# Fitting an antibody to a Leuconostoc helix-turn-helix domain

This site posed a mixed chemical problem: greasy and aromatic side chains lay beside arginines and a short polar loop. Any binder had to cover the hydrophobic surface without stranding charges or hydrogen-bonding groups. The target was a transposase IS30-like HTH domain-containing protein from Leuconostoc, and the binder was an antibody Fv.

Target sequence: MTSLSSQERTVIQTLLELNYSVRAIARFINRSPATVSVEIHQVTPYKADIAHALALKKRHLRGRHHTH

Starting Fv: VH: EVQLVESGPALVKPTQTLTLTCSFSGFSLSTEVLLVSWIRQPPGKALEWLALILSRGGDPYITYSSSLKTRLTISKDTSKSQVVLTMTNMDPVDTATYYCARVLPADYPDYFPFDLWGRGTLVTVSS VL: QPVLTQPPSASGTPGQRVTISCSGSSSNIGSYDVSWYQQVPGTAPKLLIYGNNKRASGVPDRFSGSKSATSASLAISGLQSEDEADYYCAADGSDRRIIIVFGGGTKLTVL

In silico complex, binder last:
């Protein structure tokens, strides 16, 4: 599974601000509802730039990087 | 009231590039977010979806019809409240009415229907 | 892209019930929601049904939608002369991106 891109996180934030459900967001970006649910709960209120920065930090801490 | 109006040339020669503009009134693309799509319909034929853009400041989310993606570019101009479609290498088979349409999230929180369409603009590609 | 198949035509008399089918696959109708659009000749399409069976605002309750497995159906009860139009189903495709697929359309004639 590919990790969420910065653009996908921006779309998630935008659709959350418009009161779309997790189901609708998942269909829109073609991701599982579980993936979206995990994503939106890592920071409250959800901010795409903060969530993306956290994801990059988690990648560095695990020594996992360069998906291309 | 919110309206979508397509504009562009009525006549295009084969091989030319078509540029179509969808103009919005009743809201601003710089502060409002919505989904905008282009759909075409050749005379007497079925609707064909072309492209979709999530119109937001910053990097937009964009998808294209897989059969036409090499010829299509969709973009936004938030200062003018416009969405623009460009289609290269026009051919007589591309003669169609071109529509822009949007999804209004407030009325459809679980779904992405095209709930507002422009009246369409006929583009004829002469041989 | 996946193809949604509709009968090219349908007909009925005023007051009757007419159904219009939309056949797809597990990768579109089987996995995603269906919408229906009405197009009176010479005009833009108008949303009738979204989410398989939900009527858009202002759509009379004599229009209804349903989905079973990989097929969807639009039903029009109490058929009226103004229902004479083209009807299109639409669904998301199965790509990793949002793509839209329309059916071929059904011309409904009211006799």
């Amino acid at each position: 599974m590919t990790s969420l891109s910065s653009q996908e996180r921006t779309v998630i934030q935008t659709l959350l601000e418009l009161n779309y459900s997790v189901r609708a967001i998942a269909r829109f970006i073609n991701r599982s509802p579980a993936t979206v649910s995990v994503e939106i709960h890592q920071v409250t209120p959800y901010k795409a730039d903060i969530a993306h920065a956290l994801a990059l930090k988690k990648r560095h801490l695990r020594g996992r990087h360069h998906t291309h | 009231e919110v309206q979508l109006v397509e504009s562009g040339p009525a006549l295009v020669k084969p091989t030319q590039t078509l540029t179509l503009t969808c103009s919005f009134s009743g809201f601003s693309l710089s502060t409002e977010v919505l989904l905008v799509s282009w759909i075409r319909q050749p005379p007497g034929k079925a609707l064909e979806w072309l492209a979709l853009i999530l119109s937001r400041g910053g990097d937009p989310y964009i998808t294209y019809s897989s059969s036409l993606k090499t010829r299509l570019t969709i973009s936004k101009d938030t200062s003018k409240s416009q969405v623009v479609l460009t289609m290269t290498n026009m051919d007589p088979v591309d003669t169609a009415t071109y529509y822009c349409a949007r999804v209004l999230p407030a009325d459809y929180p679980d779904y992405f229907p095209f709930d507002l369409w422009g009246r369409g603009t006929l583009v004829t590609v002469s041989s | 892209q996946p193809v949604l198949t509709q009968p090219p035509s349908a007909s009925g008399t005023p007051g009757q019930r007419v159904t219009i089918s939309c056949s797809g696959s597990s990768s579109n109708i089987g996995s995603y929601d269906v919408s229906w659009y009405q197009q009176v000749p010479g005009t833009a399409p108008k949303l009738l049904i979204y989410g398989n069976n939900k009527r858009a605002s202002g759509v009379p309750d004599r229009f209804s939608g349903s989905k079973s497995a990989t097929s969807a159906s639009l039903a029009i009860s109490g058929l009226q002369s103004e229902d004479e139009a083209d009807y299109y189903c639409a669904a998301d495709g199965s790509d990793r991106r949002i793509i839209i697929v329309f059916g071929g359309g059904t011309k409904l004639t009211v006799l």

All structures and effects here came from computation, and none was measured at the bench. Numbering runs sequentially along each chain, not by an antibody scheme. Each mutant was built on the current lead, initially the starting Fv.

## Mutant 1

The mutations were heavy-chain L35S and P60T with light-chain D95S and R96P. The starting Fv had no reliable pose, so the old contacts were unknown. For this variant, we'd expect weaker binding than the current lead's. It also lacked a reliable pose, leaving no structural explanation.

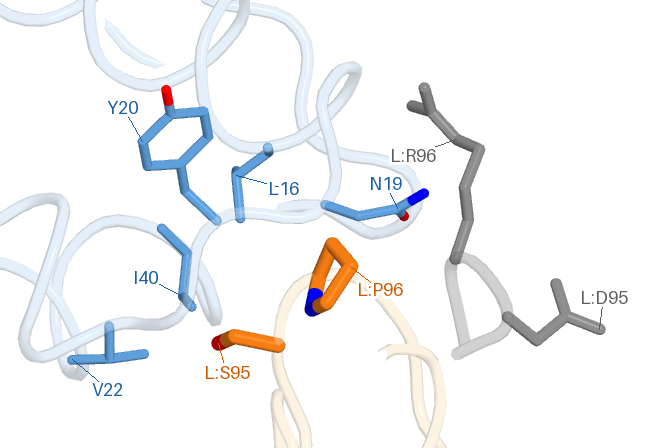
Light-chain R96P and D95S near target L16, N19, Y20, V22 and I40, with old side chains gray, new ones orange and target residues blue. Each close-up shows one of several predicted models, with close polar atoms joined by dashes; the text follows the consensus of the predictions, so the two can differ.

## Mutant 2

Light-chain S94Y and R97N changed CDR-L3, again with no known contacts to go on. The pair presumably made a superior binder, and it became the current lead. Neither new residue touched the target consistently, so contacts didn't explain the gain. Dropping a positive charge may have helped near an arginine-bearing site.

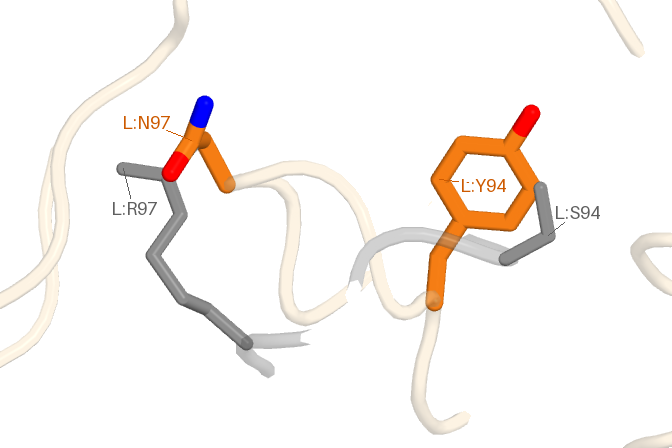
Light-chain R97N and S94Y, with no target residue close enough to draw.

## Mutant 3

Heavy-chain D110Y and light-chain D33Y replaced two aspartates. The first had hydrogen-bonded to target S21 and, through its backbone, R27, while resting on A24. The second had formed a salt bridge with target R27. In the model, the pair seemed highly unfavorable to binding. No dependable pose remained, plausibly because bulky, neutral rings couldn't replace carboxylates beside a basic helix.

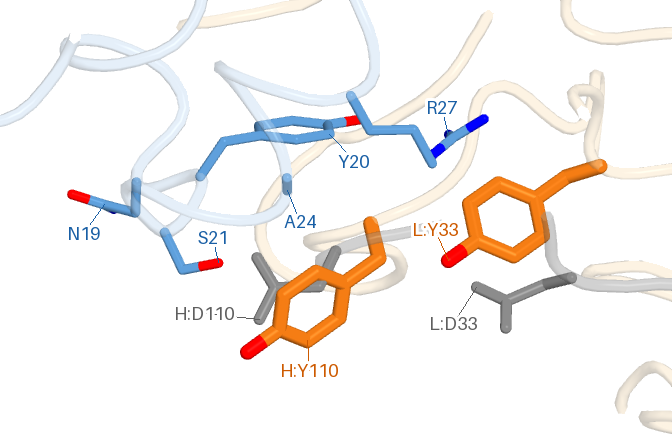
Heavy-chain D110Y and light-chain D33Y with target N19, Y20, S21, A24 and R27.

## Mutant 4

Heavy-chain P109L replaced a CDR-H3 proline that had no consistent target contact. Predicted affinity went up, making this the current lead.

The leucine's backbone hydrogen-bonded to target S21, including its main chain. Proline has no amide hydrogen and restricts the backbone, so the gain probably came from freeing the main chain. The pose also shifted: heavy-chain L35 met target Y20, heavy-chain L52 met F28, and heavy-chain R56 traded a salt bridge with E17 for a hydrogen bond to T10. Heavy-chain P105 left target L18 and Y20.

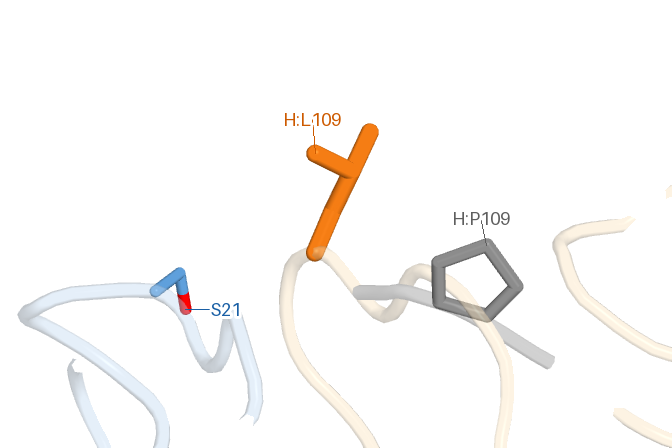
Heavy-chain P109L beside target S21, with the old binder overlaid on the new pose.

## Mutant 5

This combined heavy-chain L52Y, P60Y and Y61F with light-chain Y94L. On the heavy chain, L52 had leaned on target F28, P60 had grazed Q7, and Y61 had covered Q7, V11, F28 and I29. Light-chain Y94 had brushed target R27. With these mutations, modelled affinity slipped badly.

Heavy-chain Y52 still reached target F28, but heavy-chain F61 exchanged F28 and I29 for T10, and heavy-chain T63 lost its packing on F28. The larger rings may have crowded CDR-H2 out of its hydrophobic seat.

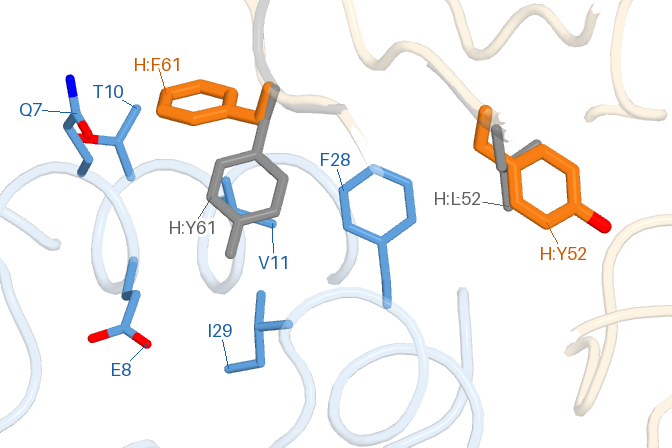
Heavy-chain Y61F and L52Y among target Q7, T10, V11, F28 and I29.

## Mutant 6

Heavy-chain Y108E replaced a ring that skimmed target N19 and S21, and light-chain S31A changed a residue whose backbone bonded to target R23. We'd expect this variant to bind far more weakly than the current lead.

The alanine kept its bond and the glutamate gained a main-chain bond to target N19, although heavy-chain T63 stopped packing on F28. These small changes didn't account for so large a drop.

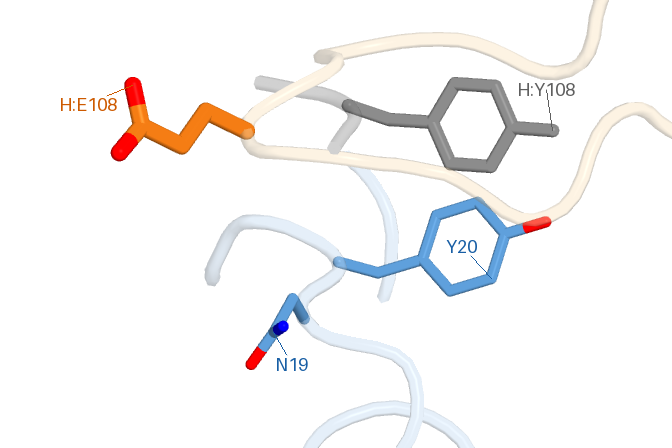
Heavy-chain Y108E near target N19 and Y20.

## Mutant 7

Heavy-chain A106Q and Y111F altered residues with only glancing contacts, the first to target L18 and the second to Y20 and A24. The result was presumably a much inferior binder. The glutamine found no lasting partner, the phenylalanine only grazed target Y20, and heavy-chain D110 lost its salt bridge to target R23. A subtle rearrangement of CDR-H3 may have been responsible.

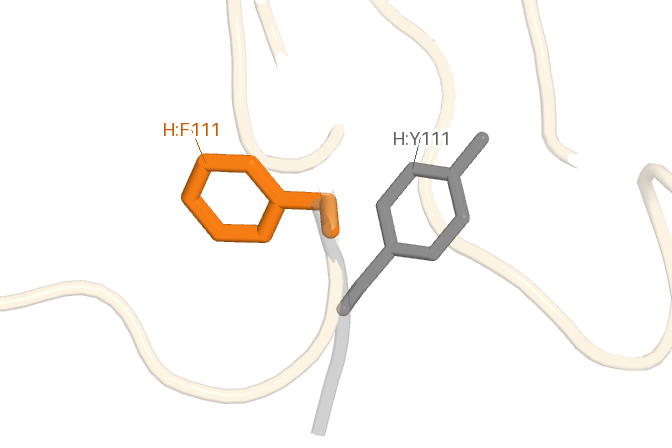
Heavy-chain Y111F, with no target residue within drawing range.

## Mutant 8

Heavy-chain L35S and D110K came with light-chain D92Y and G93F. Heavy-chain L35 had packed against target Y20 and F28, while heavy-chain D110 had bonded to S21 and paired with R23. Light-chain D92 had paired with target R27, which light-chain G93 brushed. The set seemed unfavorable to predicted binding.

The Fv adopted another pose, with the serine disengaged, the lysine on target Y20 and both new rings just reaching F28. Losing both salt bridges and a hydrophobic contact likely undermined the earlier arrangement.

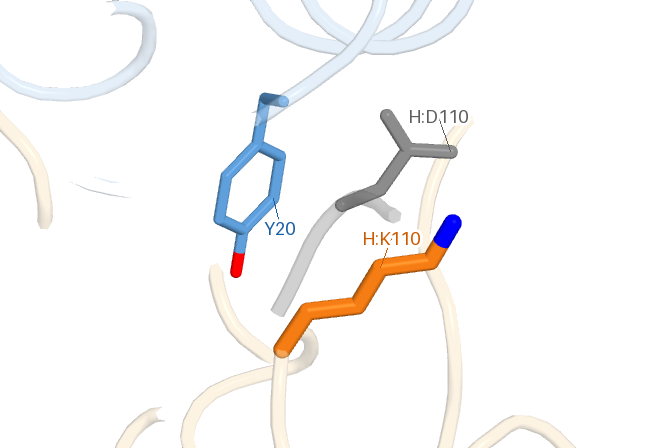
Heavy-chain D110K beside target Y20, with the old binder overlaid on the new pose.

## Mutant 9

The mutations were heavy-chain L54D and Y111L with light-chain D92A and N97R. Heavy-chain L54 had nestled among target V11, T14, L15 and F28, and light-chain D92 had paired with R27. The other two made only marginal contacts. Computed affinity went down steeply, and no credible pose emerged. Putting a carboxylate in a greasy patch while removing one from an arginine was probably costly, though neither effect was isolated.

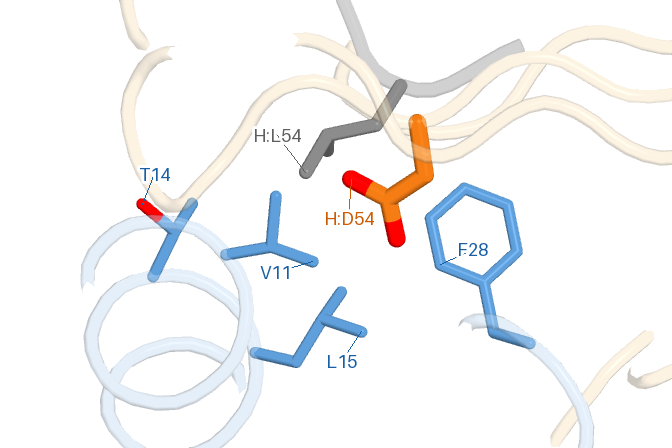
Heavy-chain L54D, overlaid on the earlier pose, among target V11, T14, L15 and F28.

## Mutant 10

Light-chain Y32G, Y94G, R96D and I99L came together. The ring at 32 had lain against target R23 and R27, and the one at 94 had grazed R27. The arginine had no regular partner, and the isoleucine touched target F28. Predicted affinity climbed, and this became the current lead.

Both glycines made only faint contact, but light-chain D96 reached target N30 and light-chain L99 spanned R27 and F28. Light-chain D92 added a salt bridge to target R23, and the backbones of heavy-chain A106 and D110 bonded to N19 and R23, respectively. Less bulk and more negative charge may have suited the arginines, but the credit belonged to the whole set.

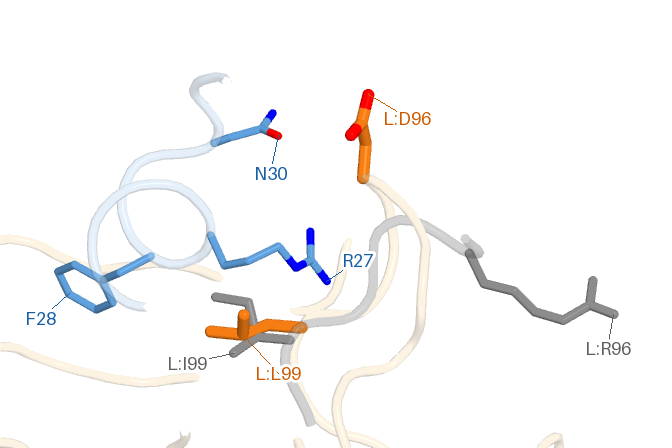
Light-chain I99L and R96D with target R27, F28 and N30.

## Mutant 11

Heavy-chain V103P and Y111T replaced residues that both skimmed target Y20, the tyrosine also brushing R23 and A24. Here we'd expect weaker binding than the current lead's.

Both new residues stayed peripheral, but contacts moved elsewhere. Despite some gains, heavy-chain L35 lost target F28 and heavy-chain A106 lost its bond to N19. The proline may have reshaped CDR-H3.

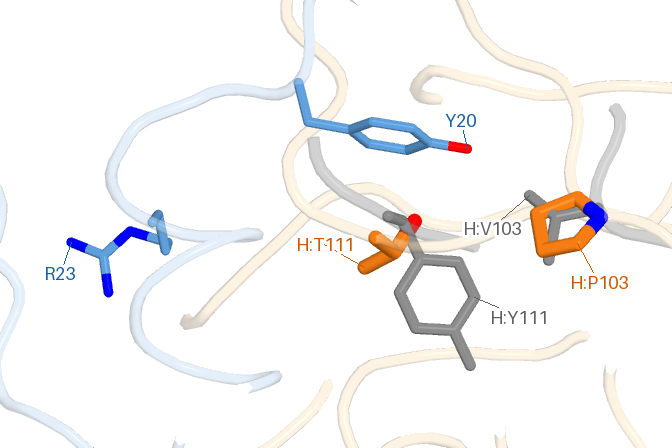
Heavy-chain Y111T and V103P near target Y20 and R23.

## Mutant 12

This carried heavy-chain L35Y, A106Q, D107T and L109M. Position 35 had packed on target Y20 and F28, 106 had made a backbone bond to N19, and 107 had grazed it. Position 109 had paired main chains with target N19 and S21 while touching Y20. The set presumably made the binder far inferior. With no trustworthy pose, crowding around target Y20 was only a guess at the cause.

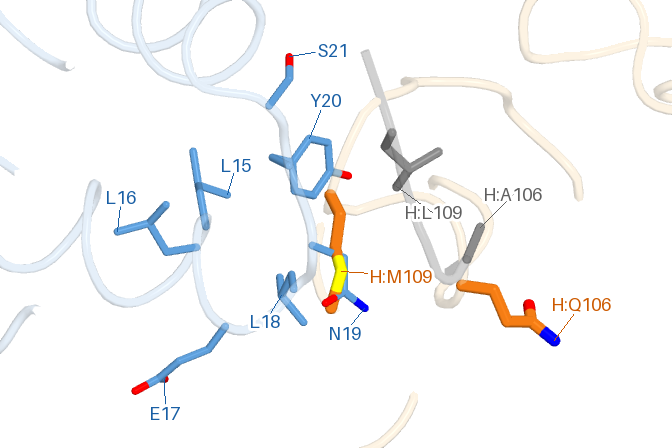
Heavy-chain L109M and A106Q, overlaid on the earlier pose, along target L15 through S21.

## Mutant 13

Heavy-chain P105R replaced a proline with no persistent target contact. It seemed inconsequential for modelled binding and wasn't kept. The arginine lay against target L18, but a flexible, charged side chain probably gained little from touching a leucine.

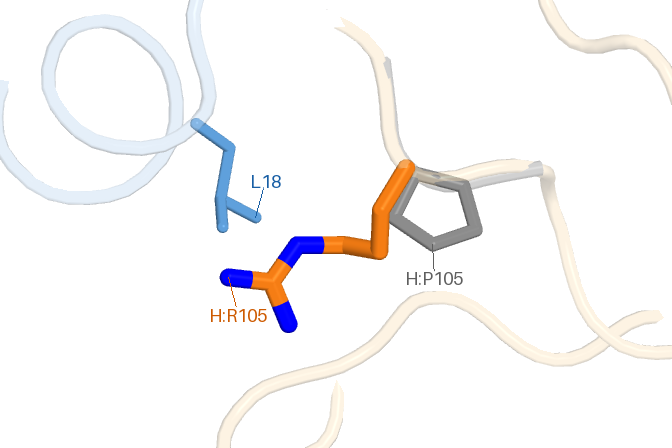
Heavy-chain P105R beside target L18.

## Mutant 14

Heavy-chain L54I, Y108W and D110N joined light-chain D92Q. The leucine had contacted target V11, T14, L15 and F28, and the tyrosine had rested on S21. Heavy-chain D110 had engaged target S21 and R23, and light-chain D92 had bridged R23 and R27. Predicted affinity went down sharply, and the pose became unreliable. Amides can hydrogen-bond but can't balance an arginine's charge, a plausible cause alongside the two shape changes.

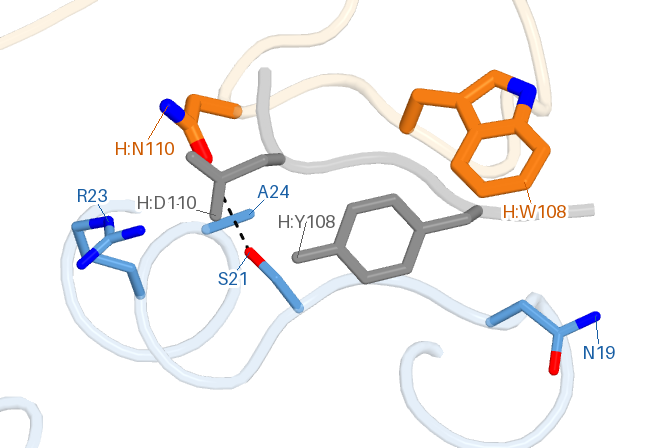
Heavy-chain D110N and Y108W with target N19, S21, R23 and A24.

## Mutant 15

Heavy-chain L35V, Y61W and A106V were combined with light-chain G94V. The leucine had touched target Y20 and F28, and the tyrosine Q7, V11, F28 and I29. The alanine's backbone had bonded to target N19, and the glycine had brushed R27. Computed affinity slipped a long way, with no convincing pose. All four replacements were hydrophobic, suggesting that shape mattered as well as greasiness.

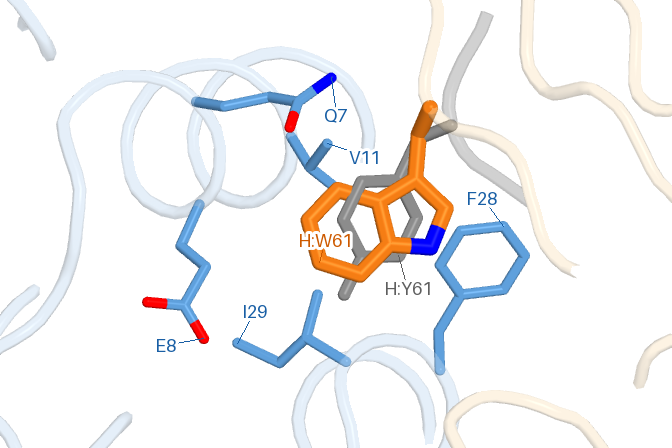
Heavy-chain Y61W among target Q7, E8, V11, F28 and I29.

## Mutant 16

Heavy-chain P105R and F114L changed two residues without regular target contacts. We'd expect binding on par with the current lead, which stayed in place. The arginine again touched target L18, the leucine found no partner, and a few contacts shifted elsewhere. Both positions appeared tolerant of these swaps.

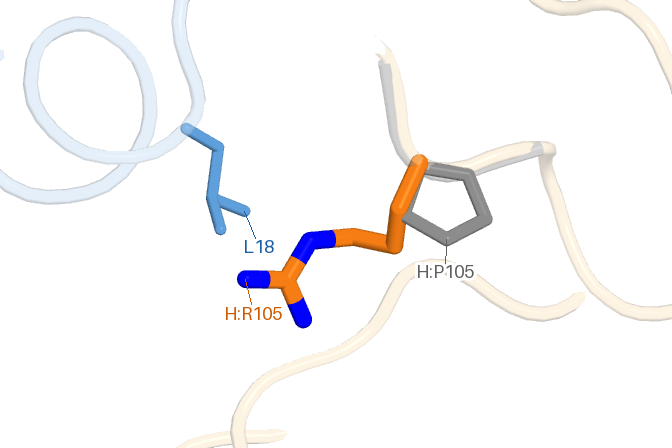
Heavy-chain P105R next to target L18.

## Mutant 17

Light-chain S31A stood alone this time, at a residue whose backbone bonded to target R23. It presumably left the binder on par with the current lead and wasn't adopted. The bond survived, as it needed no hydroxyl. That pointed to heavy-chain Y108E as the likelier problem in mutant 6, although the lead had since changed.

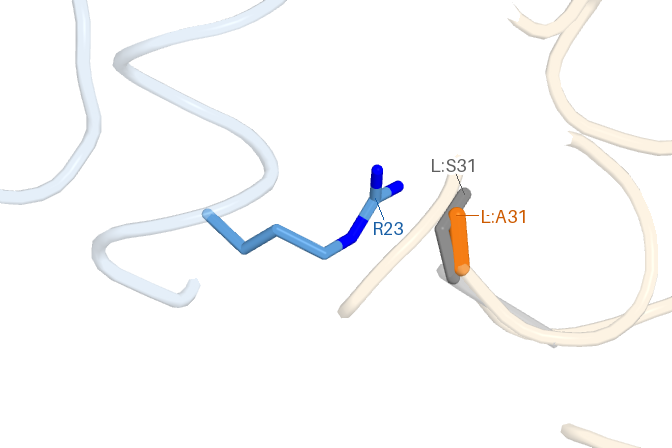
Light-chain S31A beside target R23.

## Mutant 18

Heavy-chain Y111T, by itself, removed the ring that skimmed target Y20, R23 and A24. It seemed to make little difference to predicted binding, so the current lead stood. The threonine grazed target R23, and bonding to N19 passed from heavy-chain A106 and L109 to D107 and Y108. The ring appeared dispensable, implicating heavy-chain V103P, alone or in combination, in mutant 11.

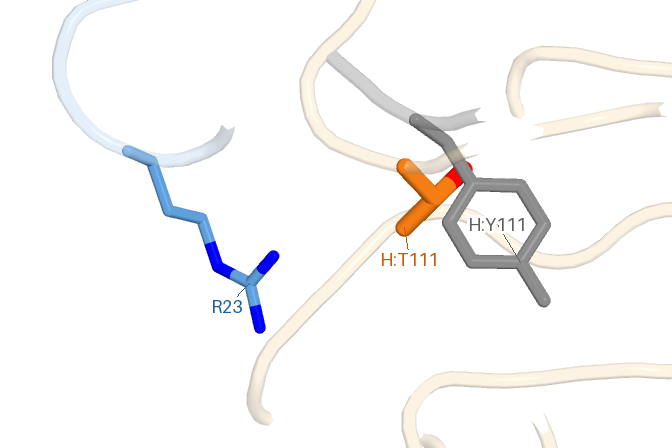
Heavy-chain Y111T near target R23.

## What this target wants from a binder

The best design was mutant 10, which carried heavy-chain P109L and light-chain Y32G, S94G, R96D, R97N and I99L relative to the start. It was predicted to bind far better than the starting Fv, with moderate confidence in its interface.

Final Fv: VH: EVQLVESGPALVKPTQTLTLTCSFSGFSLSTEVLLVSWIRQPPGKALEWLALILSRGGDPYITYSSSLKTRLTISKDTSKSQVVLTMTNMDPVDTATYYCARVLPADYLDYFPFDLWGRGTLVTVSS VL: QPVLTQPPSASGTPGQRVTISCSGSSSNIGSGDVSWYQQVPGTAPKLLIYGNNKRASGVPDRFSGSKSATSASLAISGLQSEDEADYYCAADGGDDNILIVFGGGTKLTVL

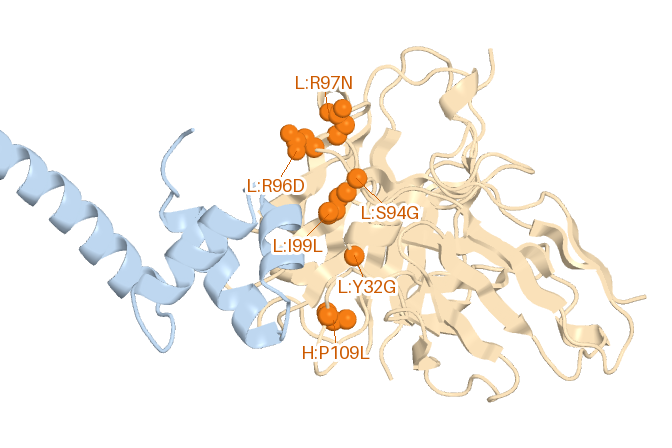
The final complex, with the target pale blue, the binder pale orange and side chains that differ from the start as orange spheres.

The predictions favored closely fitted hydrophobic side chains around target F28: leucines at heavy-chain 35, 52 and 54 and light-chain 99, plus tyrosine at heavy-chain 61. Along target N19 to S21, they favored a CDR-H3 backbone free to hydrogen-bond, with leucine over proline at heavy-chain 109. For target R23 and R27, they favored aspartates at heavy-chain 110 and light-chain 92, with little bulk or positive charge nearby on the light chain.

They argued against removing those carboxylates, putting charge in the hydrophobic patch or resizing its packing residues, though that evidence came from combined mutations. Heavy-chain 105, 111 and 114 and light-chain 31 tolerated certain swaps without predicted gain.